Q: The target is a DUF6894 domain-containing protein from Sphingomonadales, possibly a single domain of it.

Target sequence: MARFYFHIFNDETTIDEEGQELPDLAAAREAAVEAARELVCESVKKGHLNLDHRIEITGEGNARLMTVTFREAFTLTG

Starting binder: SNEEAVVAIALQLLERLAKREGLLGSRSLAEILKDSEMRARITPDARYAEIYLRIIGAPIGTVYFLERIGNEWRVVDEYEPPVQ

In silico complex, binder last:
Amino acid sequence: MARFYFHIFNDETTIDEEGQELPDLAAAREAAVEAARELVCESVKKGHLNLDHRIEITGEGNARLMTVTFREAFTLTG
Amino acid sequence: SNEEAVVAIALQLLERLAKREGLLGSRSLAEILKDSEMRARITPDARYAEIYLRIIGAPIGTVYFLERIGNEWRVVDEYEPPVQ
Repeated sequence: MARFYFHIFNDETTIDEEGQELPDLAAAREAAVEAARELVCESVKKGHLNLDHRIEITGEGNARLMTVTFREAFTLTG
Repeated sequence: SNEEAVVAIALQLLERLAKREGLLGSRSLAEILKDSEMRARITPDARYAEIYLRIIGAPIGTVYFLERIGNEWRVVDEYEPPVQ
């Protein structure tokens, strides 16, 4: 278990000061993917989708761990 | 971008299917997406795209064929793929 922080860089920036206890980084990535999907759905309804927007995951002491772009939350193939 | 346009169309199609099936009452579009299959691909020249959707509870999905005309993407055909 570790505490992960999910900072949202969308039309507005939201810094997560509370965090969430999760088993590992893989669990944190899955949580970020789900949150990104929710944000994409909202953005499509508003007509303002930008797949380069992202969620940044940090750990204790603001350690940068991972970035999940909105694009990565969907499966797209060429 | 072309990816953004195709993703937007896929989500609009899912929303319309979900409304028609009565699934949007207490559930958000994101919750329905989680339990549904959605895949998209765009051809390398960005002239064509396919969207596959199988909404929760459906035995088979639907393939939507898209063509880019100017800067707009349009669904130009749809069909149900063969059952495995």

A: Every structure and binding outcome here is a prediction, with no experimental measurement behind it.

Q: The first round makes the replacement M38I in the binder. Does it undermine binding?

A: No, predicted binding improves greatly, and this becomes the parent sequence. The starting design has no reliable placement on the target. Now I38, in the binder's first strand, rests against target F74 and L76 and forms backbone hydrogen bonds with T75 and T77. Beta-branched isoleucine favors strands, so it plausibly steadies this pairing while covering hydrophobic surface.

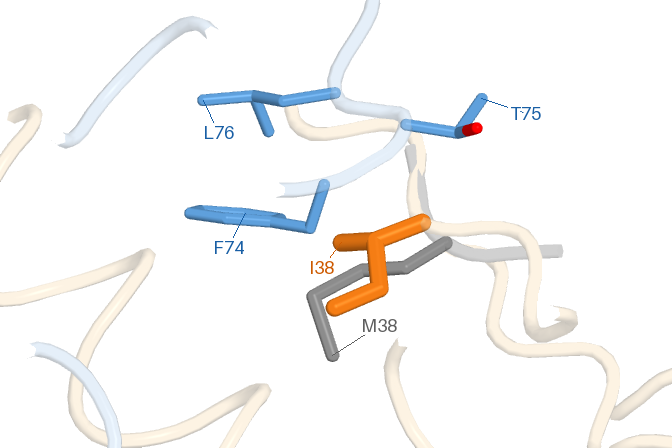
M38I beside target F74, T75 and L76, with the old binder laid onto the new pose, the old side chain gray, the new one orange and the target blue. Only one of the repeated predictions is pictured each time, with dashes for its possible hydrogen bonds; only those that persist from model to model count as bonds in the text.

Q: Do S36T and E37V together push affinity up or down?

A: Up, in the prediction, and both are kept. In the same strand, binder position 36 only grazes target T75 before and after, while V37 settles against T75, which the glutamate merely brushed. Both new residues suit a strand, and either could be contributing.

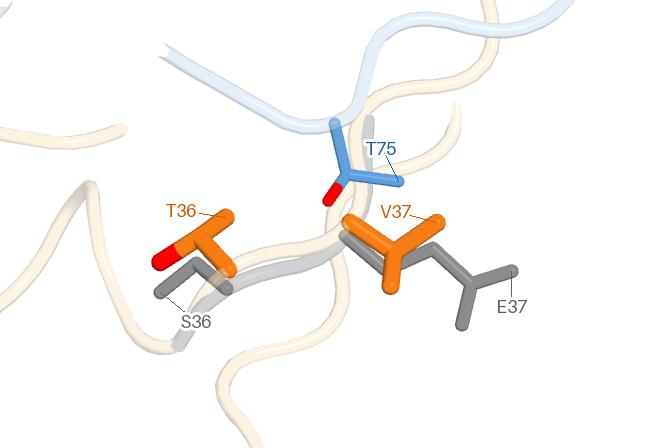
S36T and E37V near target T75.

Q: Is pairing E4D with A40V likely to harm binding?

A: No, it is predicted to help, and both join the parent sequence. In the binder's first helix, D4 keeps the hydrogen bond to the backbone of target L51, shifts its packing from N50 and L51 to L49 and N50, and avoids the glutamate's close approach to negatively charged D52. Binder V40 retains its backbone bond to target T77 and adds contact with L76, while binder V7 gains L51. Less repulsion and fuller packing may both matter.

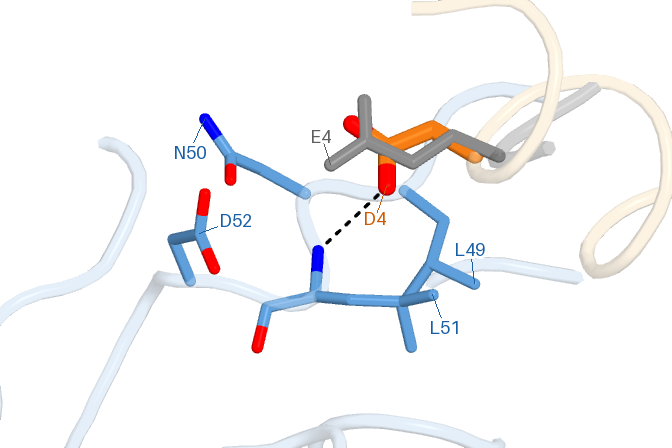
E4D with target L49, N50, L51 and D52.

Q: Sort the binder replacement V40I: stronger, weaker or no change?

A: Much weaker by prediction, so valine stays. Isoleucine keeps the same contact with target L76 and backbone bond to T77, so the contacts don't explain the drop. Perhaps the site has no room for an extra carbon.

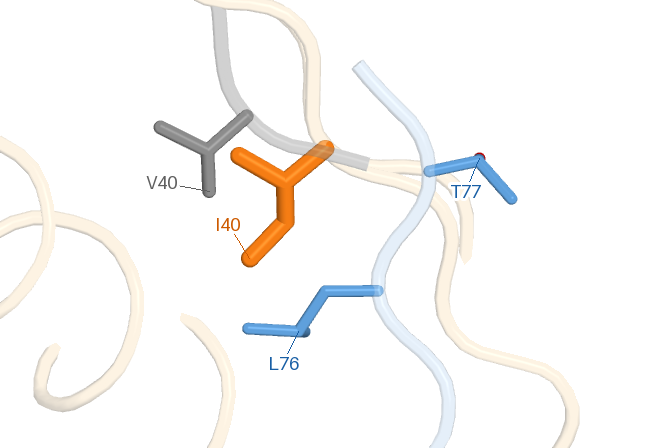
Binder V40I beside target L76 and T77.

Q: Would Q12F with E15I count as affinity maturation?

A: No, predicted affinity erodes sharply, and the pair is dropped. Both original residues, in the first helix, lightly touch target V44. F12 leans on it more fully, while I15 has no lasting target contact. Trading polar residues for hydrophobic ones may leave greasy surface exposed, though neither replacement can be singled out.

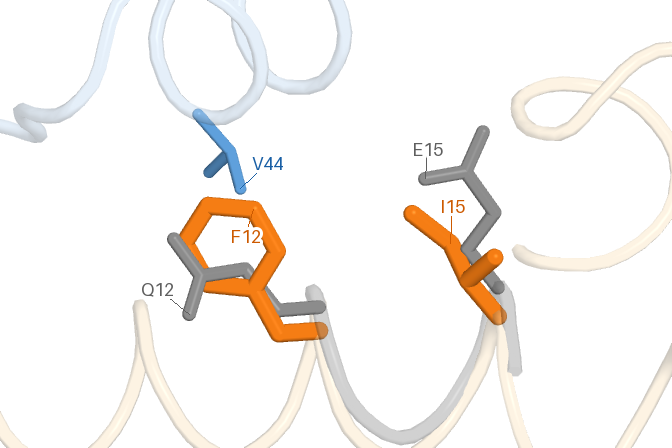
Q12F and E15I near target V44.

Q: True or false: A8V with L11I changes binding very little.

A: False. Modelled binding improves, and both are carried forward. Binder A8 hardly reaches target L49, whereas V8 nestles against V44, G47, H48 and L49. Binder I11 keeps the leucine's contact with target V44 but loses target V40. Valine filling space beside the target's loop is an attractive explanation, although its effect isn't isolated.

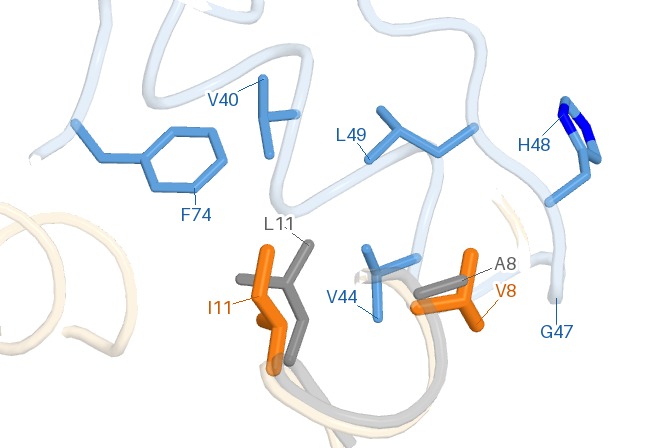
A8V and L11I among target V40, V44, G47, H48, L49 and F74.

Q: Do I11L and L33A undermine what the parent sequence does well?

A: Yes, severely in the prediction, and both are discarded. The binder no longer docks convincingly. In the parent sequence, I11 touches target V44, and L33, in the second helix, lies against target R37 and F74. Earlier designs dock with leucine at 11, so suspicion falls on the small alanine at 33 leaving a hydrophobic gap.

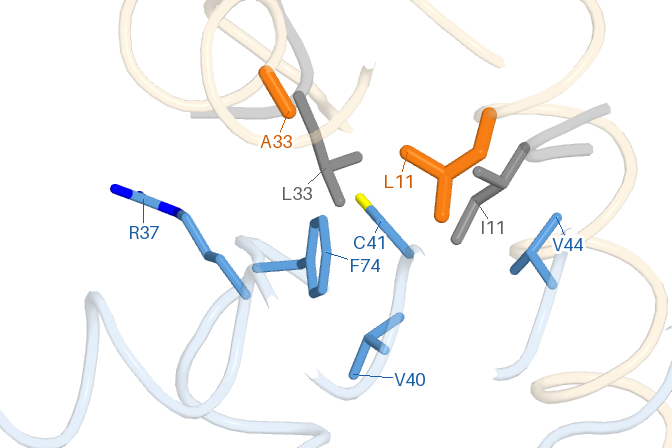
I11L and L33A with target R37, V40, C41, V44 and F74.

Q: Which way do D4T and T36Q move affinity?

A: Down, as computed, so neither is kept. Binder T4 still touches target L49 but loses N50 and the hydrogen bond to the L51 backbone, and binder E3 loses contact with L51. Position 36 still just skims target T75. Binder Q12 gains a hydrogen bond to the backbone of target V44, apparently too little to compensate. The loosened hold around L51 is a plausible cause.

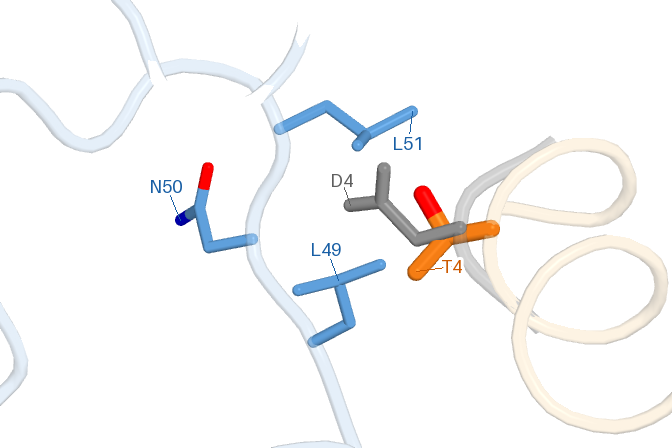
D4T beside target L49, N50 and L51.

Q: Is L33F with T36A likely to be harmful?

A: Yes, it is predicted to be very harmful, and the parent sequence stands. Binder F33 keeps target R37 and F74 and adds target V40 and C41, while binder I11 gains F74. Position 36 remains marginal against target T75. The broader contact doesn't account for the loss. The ring may crowd the site, or alanine may weaken the strand.

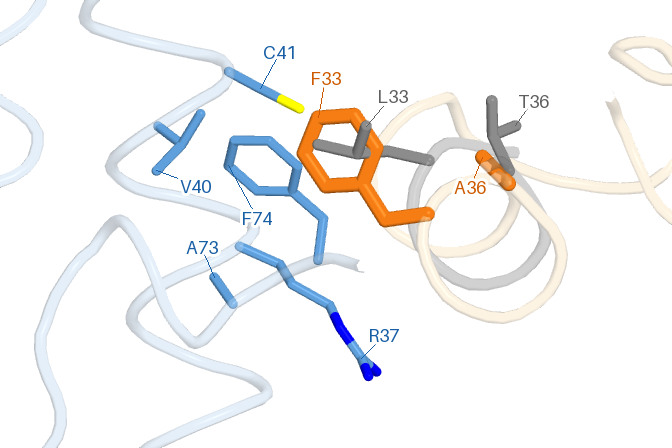
L33F and T36A with target R37, V40, C41, A73 and F74.

Q: Where does V8L with R39K belong: stronger, weaker or no change?

A: Essentially no predicted change, and the pair is not adopted. Binder L8 meets the same target residues as valine: V44, G47, H48 and L49. In the strand, K39 gives up the arginine's contact with target G78 and only brushes T77, and binder R41 loses its hydrogen bond to the G78 backbone. Those contacts at the target's tip seem dispensable.

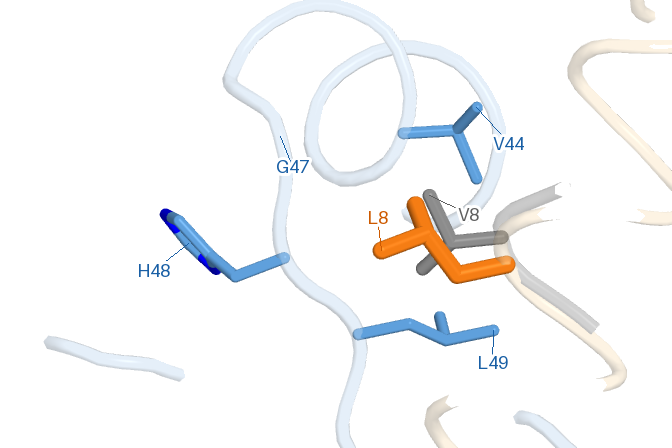
V8L against target V44, G47, H48 and L49.

Q: Do D4I and I38W mature affinity?

A: No, predicted binding deteriorates badly, and both are rejected. The model cannot place this binder with confidence. An isoleucine side chain cannot make the hydrogen bond that D4 offers the backbone of target L51. Tryptophan may be too bulky where I38 meets target F74 and L76, disturbing the strand pairing. Either could be responsible.

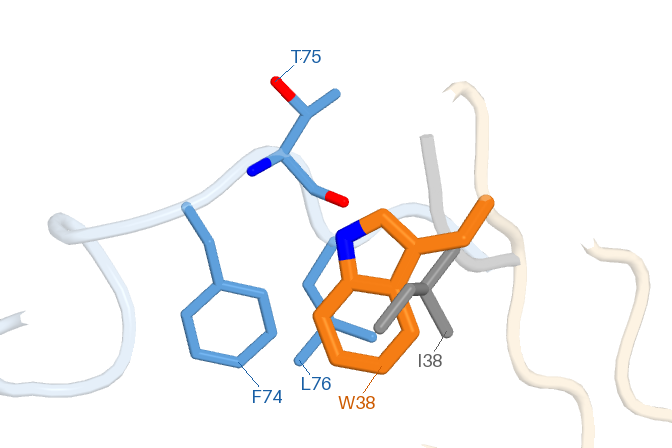
I38W near target F74, T75 and L76, with the variant laid onto the earlier design's pose.

Q: True or false: A30Y makes little difference to binding.

A: True in the prediction, and alanine stays. Both residues, in the binder's second helix, lie against target R37 and E38. The much larger ring finds no new partner, suggesting an open edge with room to spare.

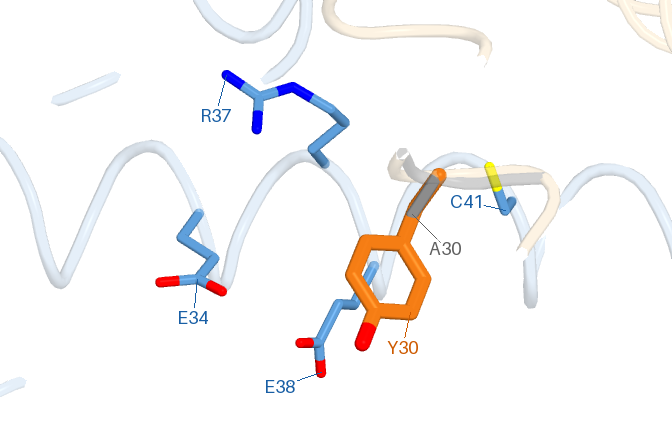
A30Y beside target E34, R37, E38 and C41.

Q: Does Q12M undermine the parent sequence?

A: No, it keeps pace in modelled binding, though it isn't carried forward. Binder Q12 by now sits against target V44, and methionine does likewise. Their similar length and flexibility may matter more than polarity here.

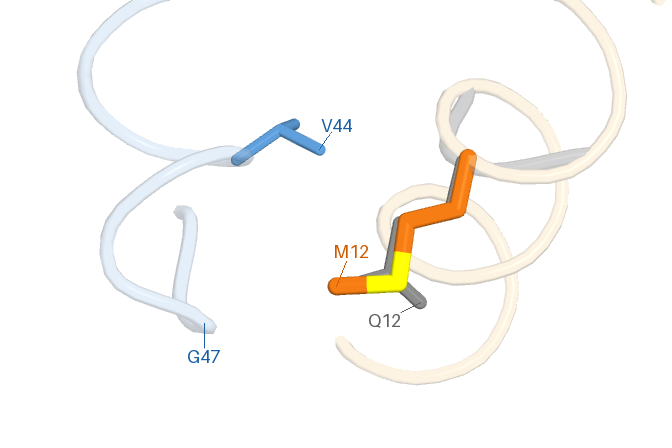
Q12M near target V44 and G47.

Q: Does affinity rise or fall with E3D and S28V?

A: It is predicted to fall steeply, so both are dropped. Binder D3 retains the salt bridge to target R71 but loses L51, which binder D4 picks up. In a binder loop, V28 loses the serine's faint contact with target E38. Binder V8 also lets go of target G47 and H48, and binder A30 of target R37. These scattered losses suggest that the binder shifts, through either replacement.

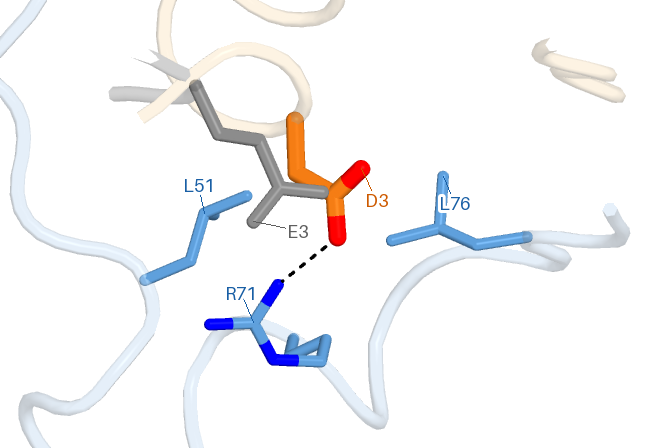
E3D with target L51, R71 and L76.

Q: Is E3D with V7M likely to hurt binding?

A: Yes, a large loss is predicted, and neither is retained. Again binder D3 holds target R71 but misses L51. Binder M7 touches target L49, L51, F74 and L76, as valine does, yet binder V8 loses target G47, binder V37 loses T75, and binder I38 loses F74. Methionine may wedge the surfaces apart. The shorter aspartate is also suspect, since both of its pairings fare poorly.

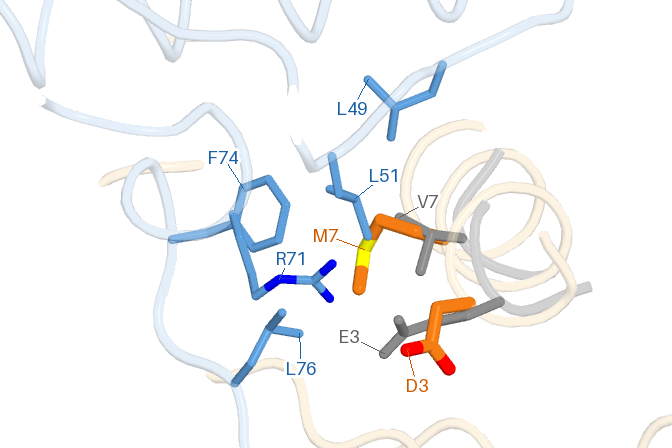
V7M and E3D among target L49, L51, R71, F74 and L76.

Q: Is the binder stronger, weaker or unchanged with V8L and R41D?

A: About unchanged by prediction, so the parent sequence remains. Binder L8 keeps target V44, G47 and H48 but not L49. Binder D41 loses the arginine's hydrogen bond to target G78 and scarcely touches that residue, and binder R39 loses G78 too. Even a charge reversal seems tolerated at this end of the strand.

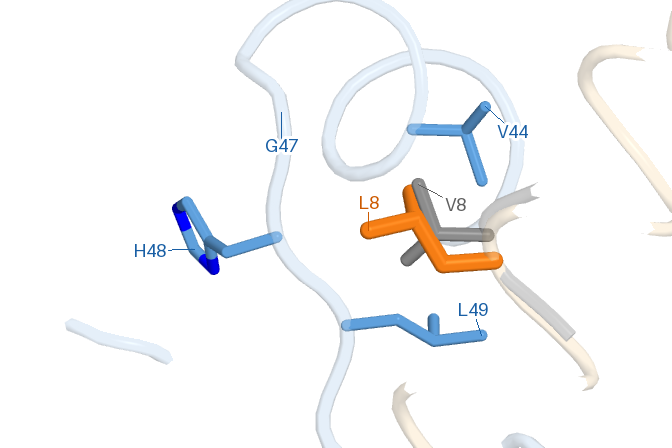
V8L beside target V44, G47, H48 and L49.

Q: Would D4E with L33R be an affinity-maturing change?

A: No, expected binding drops drastically, and the pair is discarded. With no dependable pose, the contacts of D4 with target L49, N50 and L51, and of L33 with target R37 and F74, are gone. Earlier designs dock with E4, so arginine is the likelier cause: it would put positive charge beside target R37 and against hydrophobic F74.

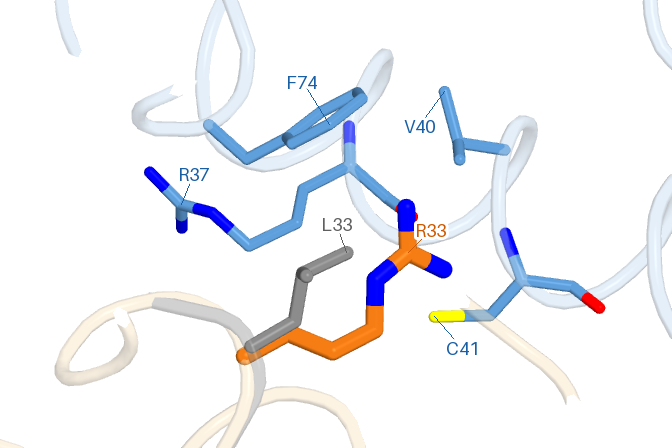
L33R near target R37, V40, C41 and F74, with the variant laid onto the earlier design's pose.

Q: True or false: L13G with W73Y leaves binding much as it is.

A: True, as modelled, and neither is adopted. Binder position 13, in the first helix, and position 73, in the fourth strand, make no sustained target contact before or after. Glycine can destabilize a helix, so this says little about how well the binder would fold.

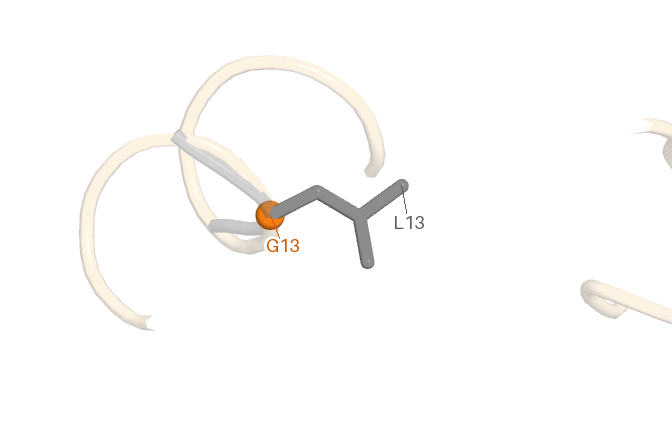
L13G, with no target residue close enough to be drawn.

Q: Which design is best overall?

A: The one from the sixth round, carrying E4D, A8V, L11I, S36T, E37V, M38I and A40V. It has a confidently modelled interface and is predicted to bind far better than the start.

Final binder: SNEDAVVVIAIQLLERLAKREGLLGSRSLAEILKDTVIRVRITPDARYAEIYLRIIGAPIGTVYFLERIGNEWRVVDEYEPPVQ

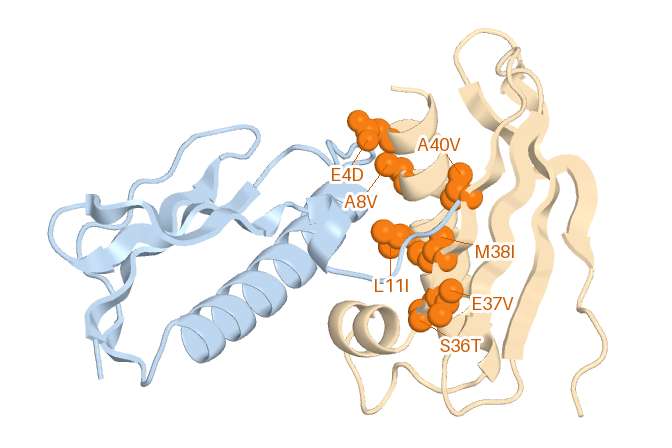
The final complex, with the target pale blue, the binder pale orange and side chains that differ from the start as orange spheres.

Q: What does this target want from a binder?

A: The predictions favor a strand that pairs with the backbone of target T75 and T77 and presents beta-branched hydrophobic side chains: isoleucine at binder position 38 over target F74 and L76, valine at 40 against L76, and probably valine at 37 against T75.

In the first helix, they favor valine at 7 between target L49, L51, F74 and L76, valine or leucine at 8 beside the target's loop, and isoleucine at 11 against V44. Glutamate at 3 reaches both target R71 and L51, while aspartate at 4 bonds to the L51 backbone without crowding D52. In the second helix, leucine at 33 suits target R37 and F74. Most of these preferences come from paired replacements, so they remain inferences.

Binder positions 30, 39 and 41 appear tolerant, and 12 accepts methionine. The predictions argue against extra bulk at 40 and probably at 7 and 38, against shortening E3 or losing the hydrogen bond at 4, and against a small, aromatic or positively charged residue at 33. Touching more of the target does not by itself improve predicted binding.